# Reading a Nanobody Interface on the Biotin Carboxyl Carrier Protein

Let's begin with the two sequences. The target is the biotin carboxyl carrier protein of acetyl-CoA carboxylase, from Alphaproteobacteria.

Target: MANKFDINSELVKKLADLLDETGLSEIEFESTGRRIRVARSIGGAVPAVTVASPASAAATPMSPVTSDAESSAEQRRGTPITSPMVGTIFLSPEPGAEPFIQVGDTISEGQTVMLIEAMKTYNPVRATKSGKVVQIFVEDSTPVEFDEELLLVE

The binder is a nanobody of 122 residues, numbered straight along the chain.

Starting nanobody: QVQLQESGGGLVQAGGSLRLSCAASGNLGLILNSGWYRQAPGKEREFVAGINIRGGTDYADSVKGRFTISRDNAKNTVYLQMNSLKPEDTAVYYCAVKDIGSRDPDSRYQYWGQGTQVTVSS

Predicted complex (target, then binder):
């Protein structure tokens, strides 16, 4: 077999078809330490809200609790760094070690921000742009797809 | 730059054992992937064994159960224990690594050693 990722993609497609056929908003499948969650419309993508936007506005206090200090933008600001391949993301080099980056860090283009593992091979995920890390969209040991957004840099 | 130095090769009788070592030195970051390849005369270089930063290992079918890869992170050294050697294992063995600072896109290994000869006599 030349391409194990094709098998995983077909599974995801079957789950998505089932989701559409049954009218459910979300299906989650977990096997052998891997978790695949397929959601549509309202469900899965909406957790991006938790990640997103309203954290926000330096000058626009939507929430009086957070006065300023945050230069974070009101809308989706910055450039996302995306995954170069299908695989499993790791935020630190080893279990229990410090993460490569944290929200608020300044990173340089070419700097390693995460590792991605596929077929027992680890590759660095590098920043495609210099800037300040505004948000990290993924958790440690989480499977990701090609071009899935990993973090936001401004 | 990164330099890899293999050692431990030599001549051994069939059924014998050898332990190869590969010491990595130079401007080296955290090693992500380490492995061994071999090339027999007139043949293409082939994968033998690999070990990654999280301890996962894999082996070519022809060596499973006979060869064991391991590493010592403190010494930036990877080892290949070769047991039950056969004449077919005769080859130049190359160490390969990829560290976190490597600029090679999407390859499993970036740096290669010069090779050490293993010869198994029948």
């Amino acid at each position: 077999m030349a391409n194990k990722f094709d098998i995983n993609s077909e599974l995801v497609k079957k789950l998505a078809d089932l989701l559409d056929e049954t009218g459910l908003s979300e299906i989650e499948f977990e096997s052998t330490g891997r978790r695949i969650r397929v959601a549509r419309s309202i469900g899965g993508a909406v957790p991006a809200v938790t990640v997103a936007s309203p954290a926000s506005a330096a000058a626009t206090p939507m929430s009086p609790v957070t006065s300023d200090a945050e230069s974070s933008a009101e809308q989706r600001r910055g450039t996302p760094i995306t995954s170069p391949m299908v695989g499993t993301i790791f935020l630190s080099p080893e279990p229990g070690a410090e993460p490569f980056i944290q929200v608020g860090d300044t990173i340089s283009e070419g700097q390693t921000v995460m590792l991605i593992e596929a077929m027992k091979t680890y590759n660095p995920v590098r920043a495609t742009k210099s800037g300040k890390v505004v948000q990290i969209f993924v958790e440690d040991s989480t499977p990701v797809e090609f071009d899935e957004e990993l973090l936001l840099v401004e | 730059q990164v330099q890899l130095q293999e050692s431990g090769g030599g001549l051994v009788q069939a059924g014998g054992s050898l332990r190869l070592s590969c010491a990595a030195s130079g401007n080296l970051g955290l090693i992500l992937n380490s492995g061994w390849y071999r090339q027999a005369p007139g043949k293409e270089r082939e994968f033998v064994a690999g070990i990654n930063i999280r301890g996962g290992t894999d082996y070519a079918d022809s060596v499973k159960g006979r060869f064991t890869i391991s590493r010592d992170n403190a010494k930036n050294t990877v080892y290949l224990q070769m047991n039950s050697l056969k004449p077919e294992d005769t080859a130049v063995y190359y160490c390969a690594v990829k560290d976190i600072g490597s600029r090679d896109p999407d390859s499993r290994y970036q740096y290669w050693g010069q090779g050490t000869q293993v010869t198994v006599s029948s």

None of these proteins has been made or tested: the structures are models, and every effect on binding is a prediction.

Now the site. The target offers strand residues F90, L115, T121, Y122, N123 and R126, and loop residues S92, P93, E94, P95, F100, T112 and K120. It is a mixed surface, with greasy and aromatic patches, exposed backbone and a few charges.

Three binder loops meet it. In CDR1, L30 packs on P93, L32 sits against L115, Y122 and N123, and N33 packs on T121 and Y122 while its side chain hydrogen-bonds to the backbone of Y122. In CDR2, the side chain of N52 bonds to the backbone of K120, I53 packs on P93, E94 and Y122, R54 spreads over F90, E94, P95 and Y122, and the backbone of T57 bonds to K120. In CDR3, K98 bonds to N123, I100 fills a greasy spot, G101 and S102 use their backbones to bond to R126, and R108 holds T121.

This starting design is our first template. Each mutant is compared with the current template and replaces it only if it is predicted to bind better.

## Mutant 1: I53F + I100W

Both changes swap an isoleucine for a large aromatic residue. In the template, I53 in CDR2 packs on the target's P93, E94 and Y122. I100 in CDR3 packs on F100, T112 and L115, and its backbone bonds to T112 and R126.

This mutant is predicted to be very harmful, so the template stays. The modelling settles on no reliable placement, which leaves no new contacts to read. The likely problem is size: a ring may need more room than isoleucine's place allows. The two changes come together, so neither can be blamed alone.

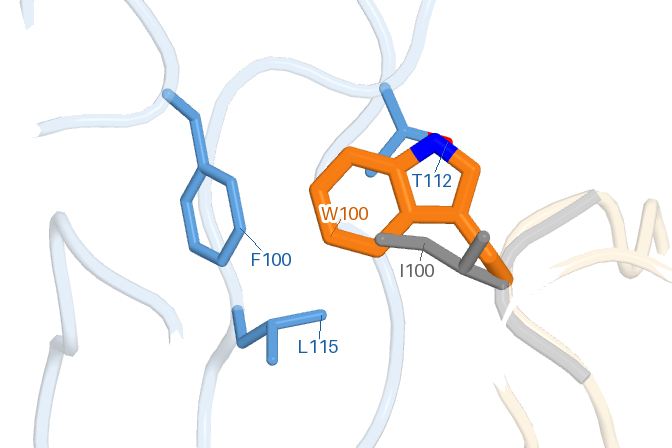
Close-up of I100W, with the old side chain in gray, the new one in orange and the target's F100, T112 and L115 in blue. Here and below, any dashes link polar atoms that lie close in one sampled model; some don't hold up in repeat predictions, and the text doesn't count them.

## Mutant 2: R54D + I100L + D106E + R108K

Here are four changes, one in CDR2 and three in CDR3. R54 packs on F90, E94, P95 and Y122, and its side chain hydrogen-bonds to the backbone of S92. I100 fills its greasy spot, D106 has no steady contact, and R108 both bonds to and packs on T121.

Predicted affinity decreases sharply, and the template is kept. Again the model gives no trustworthy pose. One plausible reason is charge: R54D puts a negative side chain near the target's E94, where a positive one used to be. With four changes at once, that remains a suspicion.

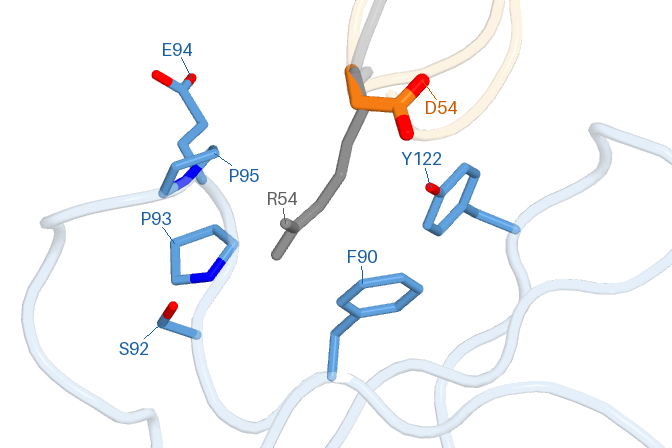
Close-up of R54D, laid onto the earlier design's pose, with the target's F90, S92, P93, E94, P95 and Y122.

## Mutant 3: R54L + R108G

Both changes remove an arginine. R54 does the wide CDR2 job just described, and R108 holds T121 from CDR3.

The modelled interaction gets much weaker, and the template does not change. No dependable position emerges for either new residue. Leucine is greasy enough to pack but cannot hydrogen-bond through its side chain, and glycine has no side chain to offer T121. Lost polar contacts are therefore a reasonable explanation, though the two positions can't be separated.

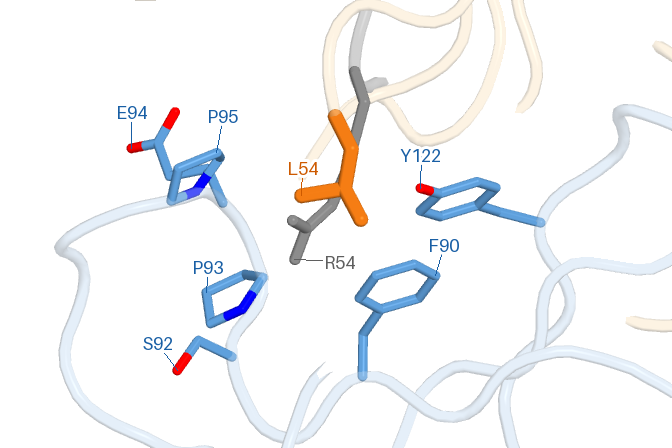
Close-up of R54L, with the target's F90, S92, P93, E94, P95 and Y122.

## Mutant 4: S102A + R103P

We move to the middle of CDR3. S102 bonds to the target's R126 through its backbone, and its neighbor R103 has only a marginal contact with the same residue.

This mutant is predicted to be helpful and becomes the new template. A102 keeps the backbone bond to R126, P103 has no steady contact, and nearby P105 now packs on the target's P124. Removing R103 also takes a positive charge away from the positively charged R126, which may ease repulsion. The two changes share the credit.

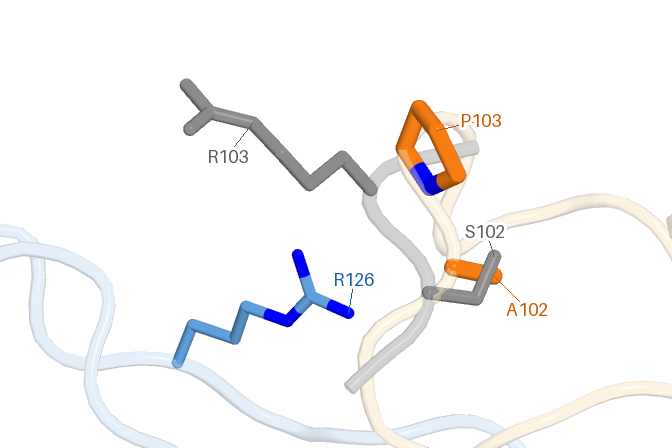
Close-up of S102A and R103P, with the target's R126.

## Mutant 5: A102G

This is a single change at a position we have just visited. A102 offers the target one thing, its backbone bond to R126.

Predicted affinity increases, and G102 is carried forward. The listed contact is the same as before, a backbone bond to R126, so the contacts do not explain the gain. Glycine is smaller and more flexible than alanine, which may let the loop settle more comfortably. Because the change is made alone, the predicted benefit does belong to it.

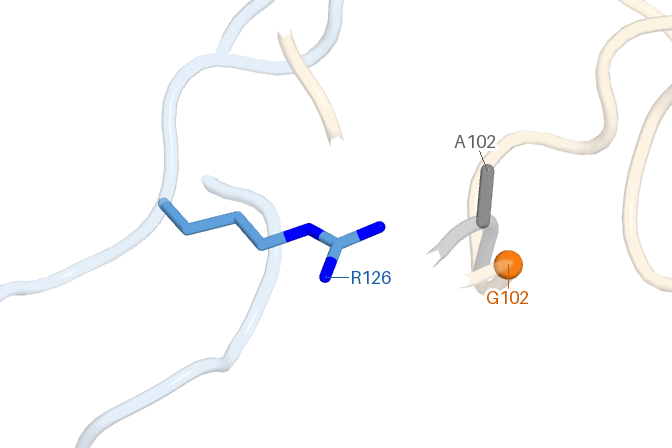
Close-up of A102G, with the target's R126.

## Mutant 6: L28I + P105S + D106L + S107E

Four changes again. L28 in CDR1 has no steady contact. In CDR3, P105 packs on P124, while D106 and S107 come only marginally close to N123.

The modelled interaction gets stronger, and all four changes enter the template. L106 now packs on the target's P84, M85 and N123. S105 gives up the proline contact for a slight one with N123, E107 stays marginal, and I28 still touches nothing steadily. Elsewhere, N33 packs on Y122, K98 bonds to N123, and D104 forms a salt bridge with R126. A greasy side chain suits P84 and M85 better than a charged aspartate does, so D106L is a natural candidate for the gain, but no mutant isolates it.

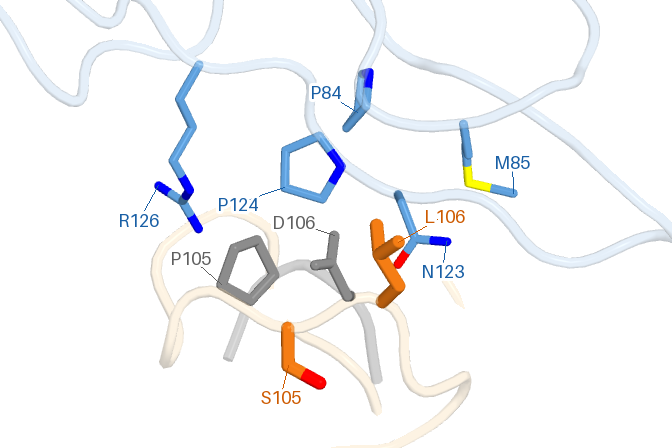
Close-up of D106L and P105S, with the target's P84, M85, N123, P124 and R126.

## Mutant 7: N52T + Q110G

N52 in CDR2 packs on Y122, and its side chain hydrogen-bonds to the backbone of K120. Q110, late in CDR3, has no steady contact.

This mutant is predicted to be harmful, though not drastically, and the template stands. T52 still packs on Y122 but loses the bond to K120, while G110 touches nothing, like its predecessor. The missing hydrogen bond is the likely cost, although an indirect effect of Q110G on the loop can't be excluded.

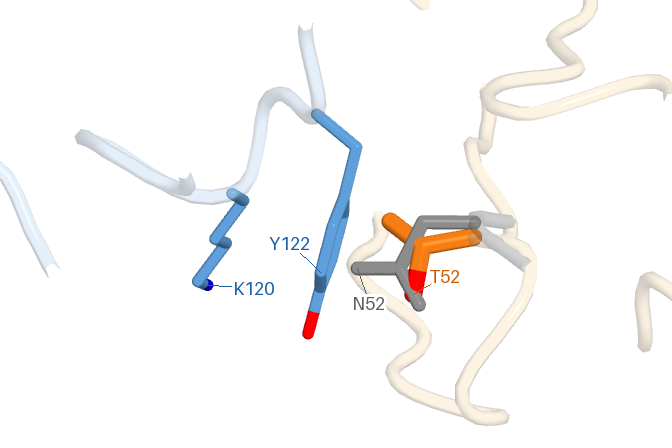
Close-up of N52T, with the target's K120 and Y122.

## Mutant 8: L30M + L32A + N33D + I53T

Three changes fall in CDR1 and one in CDR2. L30 now just grazes P93. L32 packs on L115, Y122 and N123. N33 packs on T121 and Y122 and bonds to the backbone of Y122. I53 packs on P93 and Y122.

Predicted affinity falls steeply, so nothing is carried forward. The model cannot place this mutant with any certainty. L32A and I53T both shrink the greasy surface facing the target, which probably hurts, but the result belongs to all four changes together.

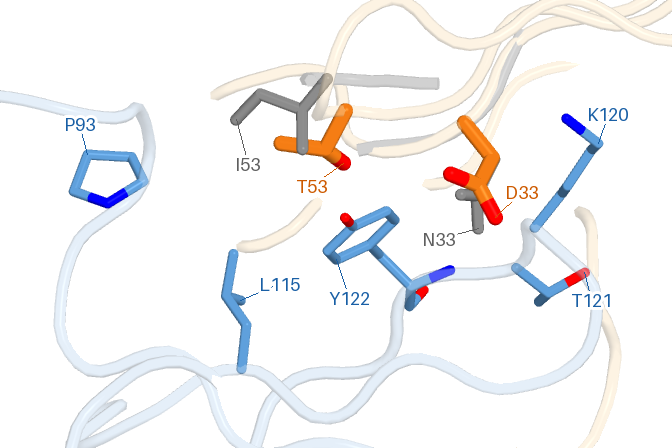
Close-up of I53T and N33D, laid onto the earlier design's pose, with the target's P93, L115, K120, T121 and Y122.

## Mutant 9: I100Y

Now I100 is changed alone. In this template it packs on the target's F100 and T112, and its backbone bonds to R126.

The change is predicted to be severely harmful, and isoleucine stays. Y100 keeps T112 and the backbone bond but loses its packing on F100. Tyrosine is bulkier than isoleucine and carries a polar hydroxyl, so it may simply suit this greasy spot badly.

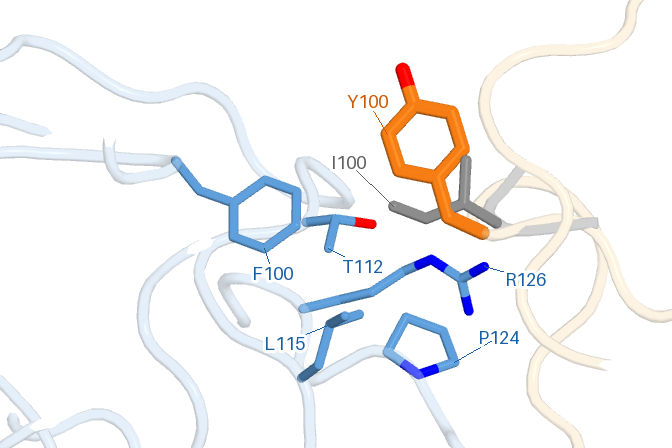
Close-up of I100Y, with the target's F100, T112, L115, P124 and R126.

## Mutant 10: L106V + R108T

Both changes shorten a CDR3 side chain. L106 packs on P84, M85 and N123, and R108 bonds to and packs on T121.

The modelled interaction becomes far weaker, and the template holds. V106 reaches M85 and M119 but leaves P84 and N123, and T108 has no steady contact. The backbone of G101 gains a bond to R126, while D104 trades its salt bridge with R126 for packing on P124. Losing that charge pairing along with the T121 contact plausibly outweighs the gains. The contribution of each change remains unknown.

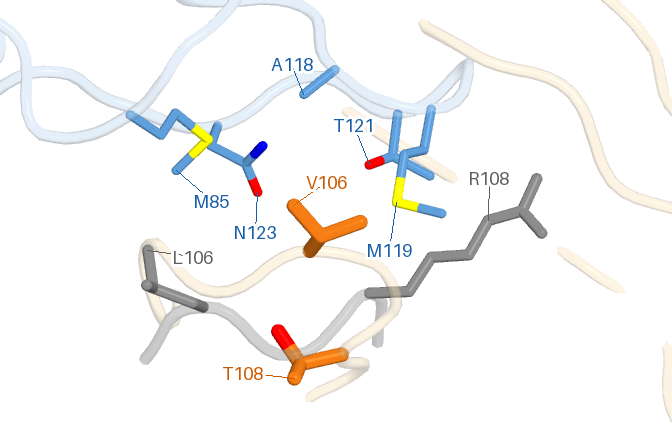
Close-up of L106V and R108T, with the old binder laid onto the new pose and the target's M85, A118, M119, T121 and N123.

## Mutant 11: R54F + P103R + S105P + L106G

R54 still packs on F90, E94, P95 and Y122, and its side chain now bonds to the backbones of both S92 and P93. P103 touches nothing steadily, S105 only skims N123, and L106 covers P84, M85 and N123.

The combination is predicted to be highly harmful and is set aside. There is no firm pose to inspect. Phenylalanine could pack at position 54 but has no polar group to replace arginine's hydrogen bonds, which is one likely weakness. The other three changes may contribute as well.

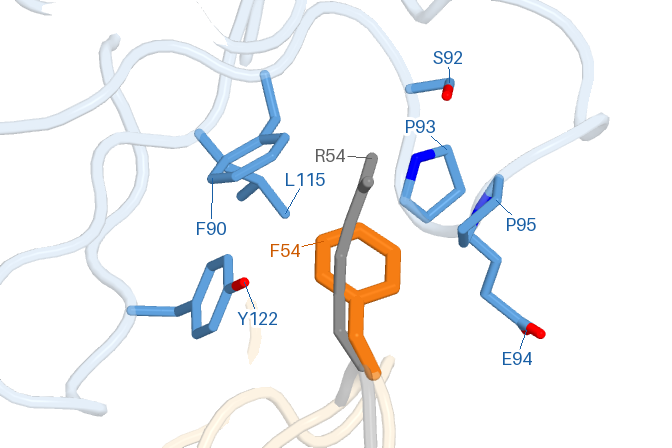
Close-up of R54F, laid onto the earlier design's pose, with the target's F90, S92, P93, E94, P95, L115 and Y122.

## Mutant 12: L32F

This is one change in CDR1. L32 packs on the target's L115, Y122 and N123.

Predicted affinity decreases greatly, and leucine remains in the template. The model finds no convincing arrangement for F32. Since phenylalanine is also greasy, the trouble is more likely its size or its rigid ring than its polarity.

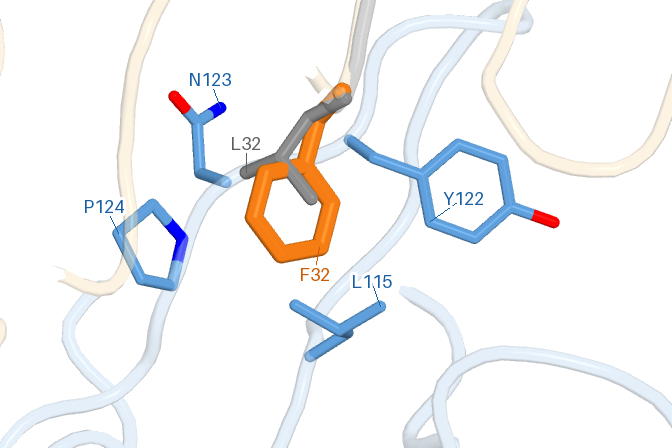
Close-up of L32F, laid onto the earlier design's pose, with the target's L115, Y122, N123 and P124.

## Mutant 13: N33R + R108L

N33 packs on T121 and Y122 and bonds to the backbone of Y122. R108 bonds to and packs on T121, so both positions serve the same stretch of the target.

This mutant is predicted to be very damaging, and the template is unchanged. The whole pose shifts, and neither R33 nor L108 finds a steady contact. L30 picks up T112, I53 picks up L115, and N73 bonds to E94, but L32 loses L115 and N123, and T57 loses its backbone bond to K120. Arginine is much larger than asparagine, so crowding at position 33 may drive the shift, though R108L could share the blame.

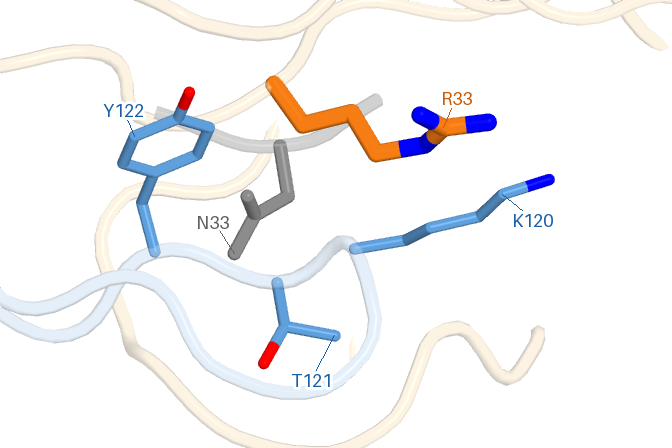
Close-up of N33R, with the target's K120, T121 and Y122.

## Mutant 14: N33M + I53L + R54N + G101Q

N33 has the role we have just seen, I53 packs on P93 and Y122, R54 has its wide grip, and G101 is only marginally near R126.

The modelled interaction weakens dramatically, and the template survives. M33 still packs on T121 and Y122 but cannot make the old side-chain bond. L53 keeps both of its contacts, and Q101 stays marginal. N54 bonds to and packs on Y122 alone, giving up F90, S92, P93, E94 and P95. D104 packs on R126, while L32 loses N123. Asparagine is shorter than arginine and uncharged, so the lost reach at position 54 is a likely cause, but not a proven one.

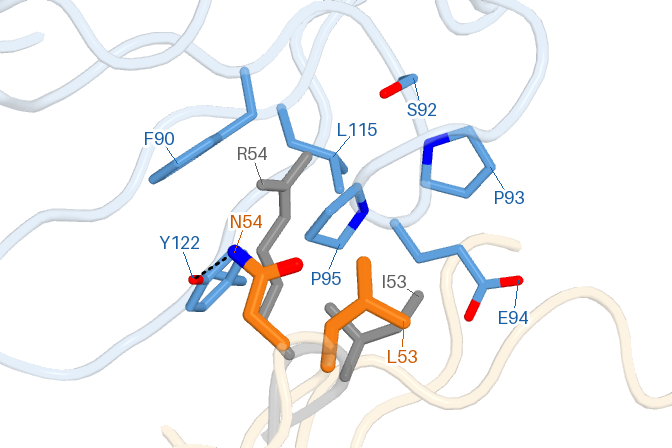
Close-up of R54N and I53L, with the target's F90, S92, P93, E94, P95, L115 and Y122.

## Mutant 15: I100Y + E107Q

Tyrosine returns at position 100, this time with a change at E107, which sits only loosely near N123.

Again the prediction is strongly harmful, and the template keeps both old residues. This time Y100 packs on both F100 and T112 and retains its backbone bond to R126. Q107 is as marginal as E107 was, D104 packs on R126, and L106 loses M85. The contacts at position 100 therefore don't explain the loss. Tyrosine's extra bulk may still carry a cost that a contact list misses.

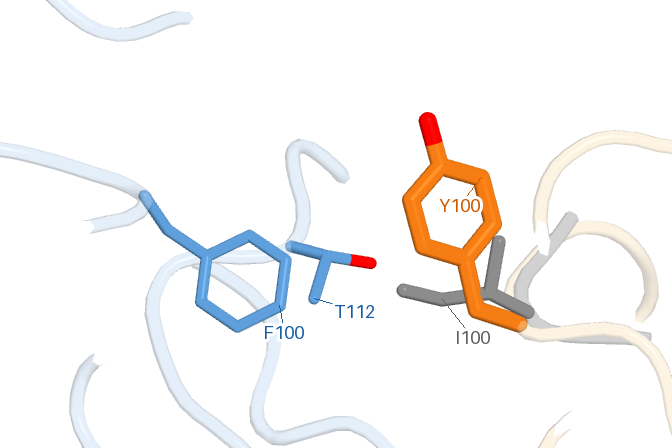
Close-up of I100Y, with the old binder laid onto the new pose and the target's F100 and T112.

## Mutant 16: R108S

R108 is changed on its own. It bonds to and packs on T121.

The change is predicted to be harmless: affinity stays about level, and with no gain the template remains as it is. S108 keeps both the hydrogen bond and the packing on T121. The backbone of L106 gains a bond to N123, while its packing on M85 and N123 disappears. Serine is small but polar, which seems to be enough here.

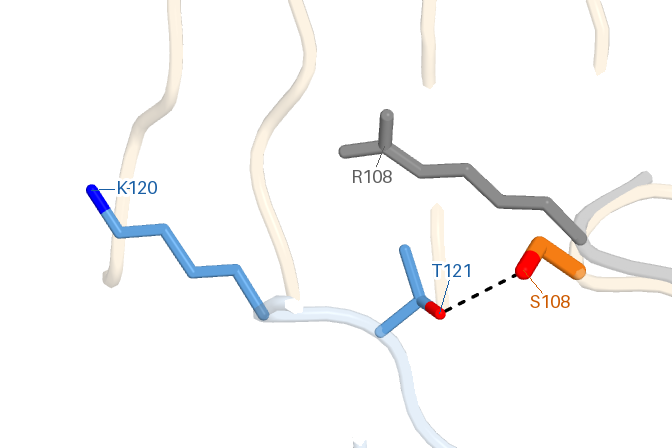
Close-up of R108S, with the target's K120 and T121.

## The Final Design

The best design overall is the template set by mutant 6. It differs from the start by L28I, S102G, R103P, P105S, D106L and S107E, and it is predicted to bind far better.

Final nanobody: QVQLQESGGGLVQAGGSLRLSCAASGNIGLILNSGWYRQAPGKEREFVAGINIRGGTDYADSVKGRFTISRDNAKNTVYLQMNSLKPEDTAVYYCAVKDIGGPDSLERYQYWGQGTQVTVSS

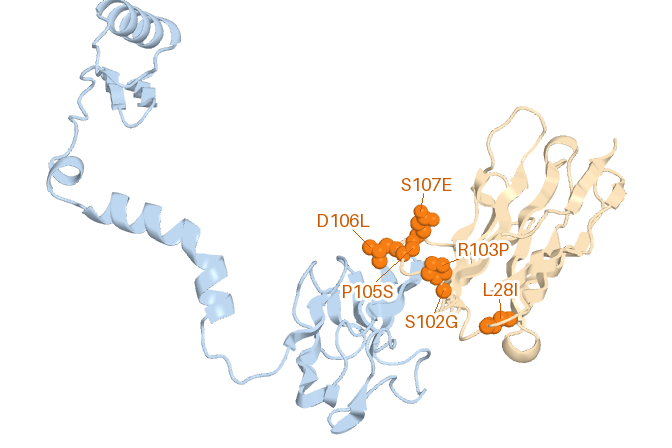
The whole final complex, with the target in pale blue, the binder in pale orange and the side chains that differ from the start as orange spheres.

## What This Target Wants from a Binder

The predictions favor compact, greasy side chains at two central positions. Leucine at 32 faces L115, Y122 and N123, and isoleucine at 100 faces F100 and T112. The single changes L32F and I100Y are both strongly harmful, so extra aromatic bulk is best avoided there. I53 also looks well suited to P93 and Y122, but its replacements were tested only in mixtures.

Around that core, the predictions favor side chains that can hydrogen-bond to exposed target backbone: N33 to Y122, N52 to K120, and R54 to S92 and P93. Arginine at 54 also covers F90, E94, P95 and Y122. Every mutant that replaces it is predicted to be much worse, though always alongside other changes.

Near R126, the predictions favor a small residue at 102, with glycine ahead of alanine, because the backbone makes the contact. An acidic D104 suits R126's positive charge, while an arginine at 103 looks unhelpful, though that is less certain. Leucine at 106 matches P84 and M85, and both mutants that shrink it do badly in company with other changes. Position 108 is more tolerant: arginine and serine are predicted to be about equal, and what seems to matter is keeping the polar contact with T121.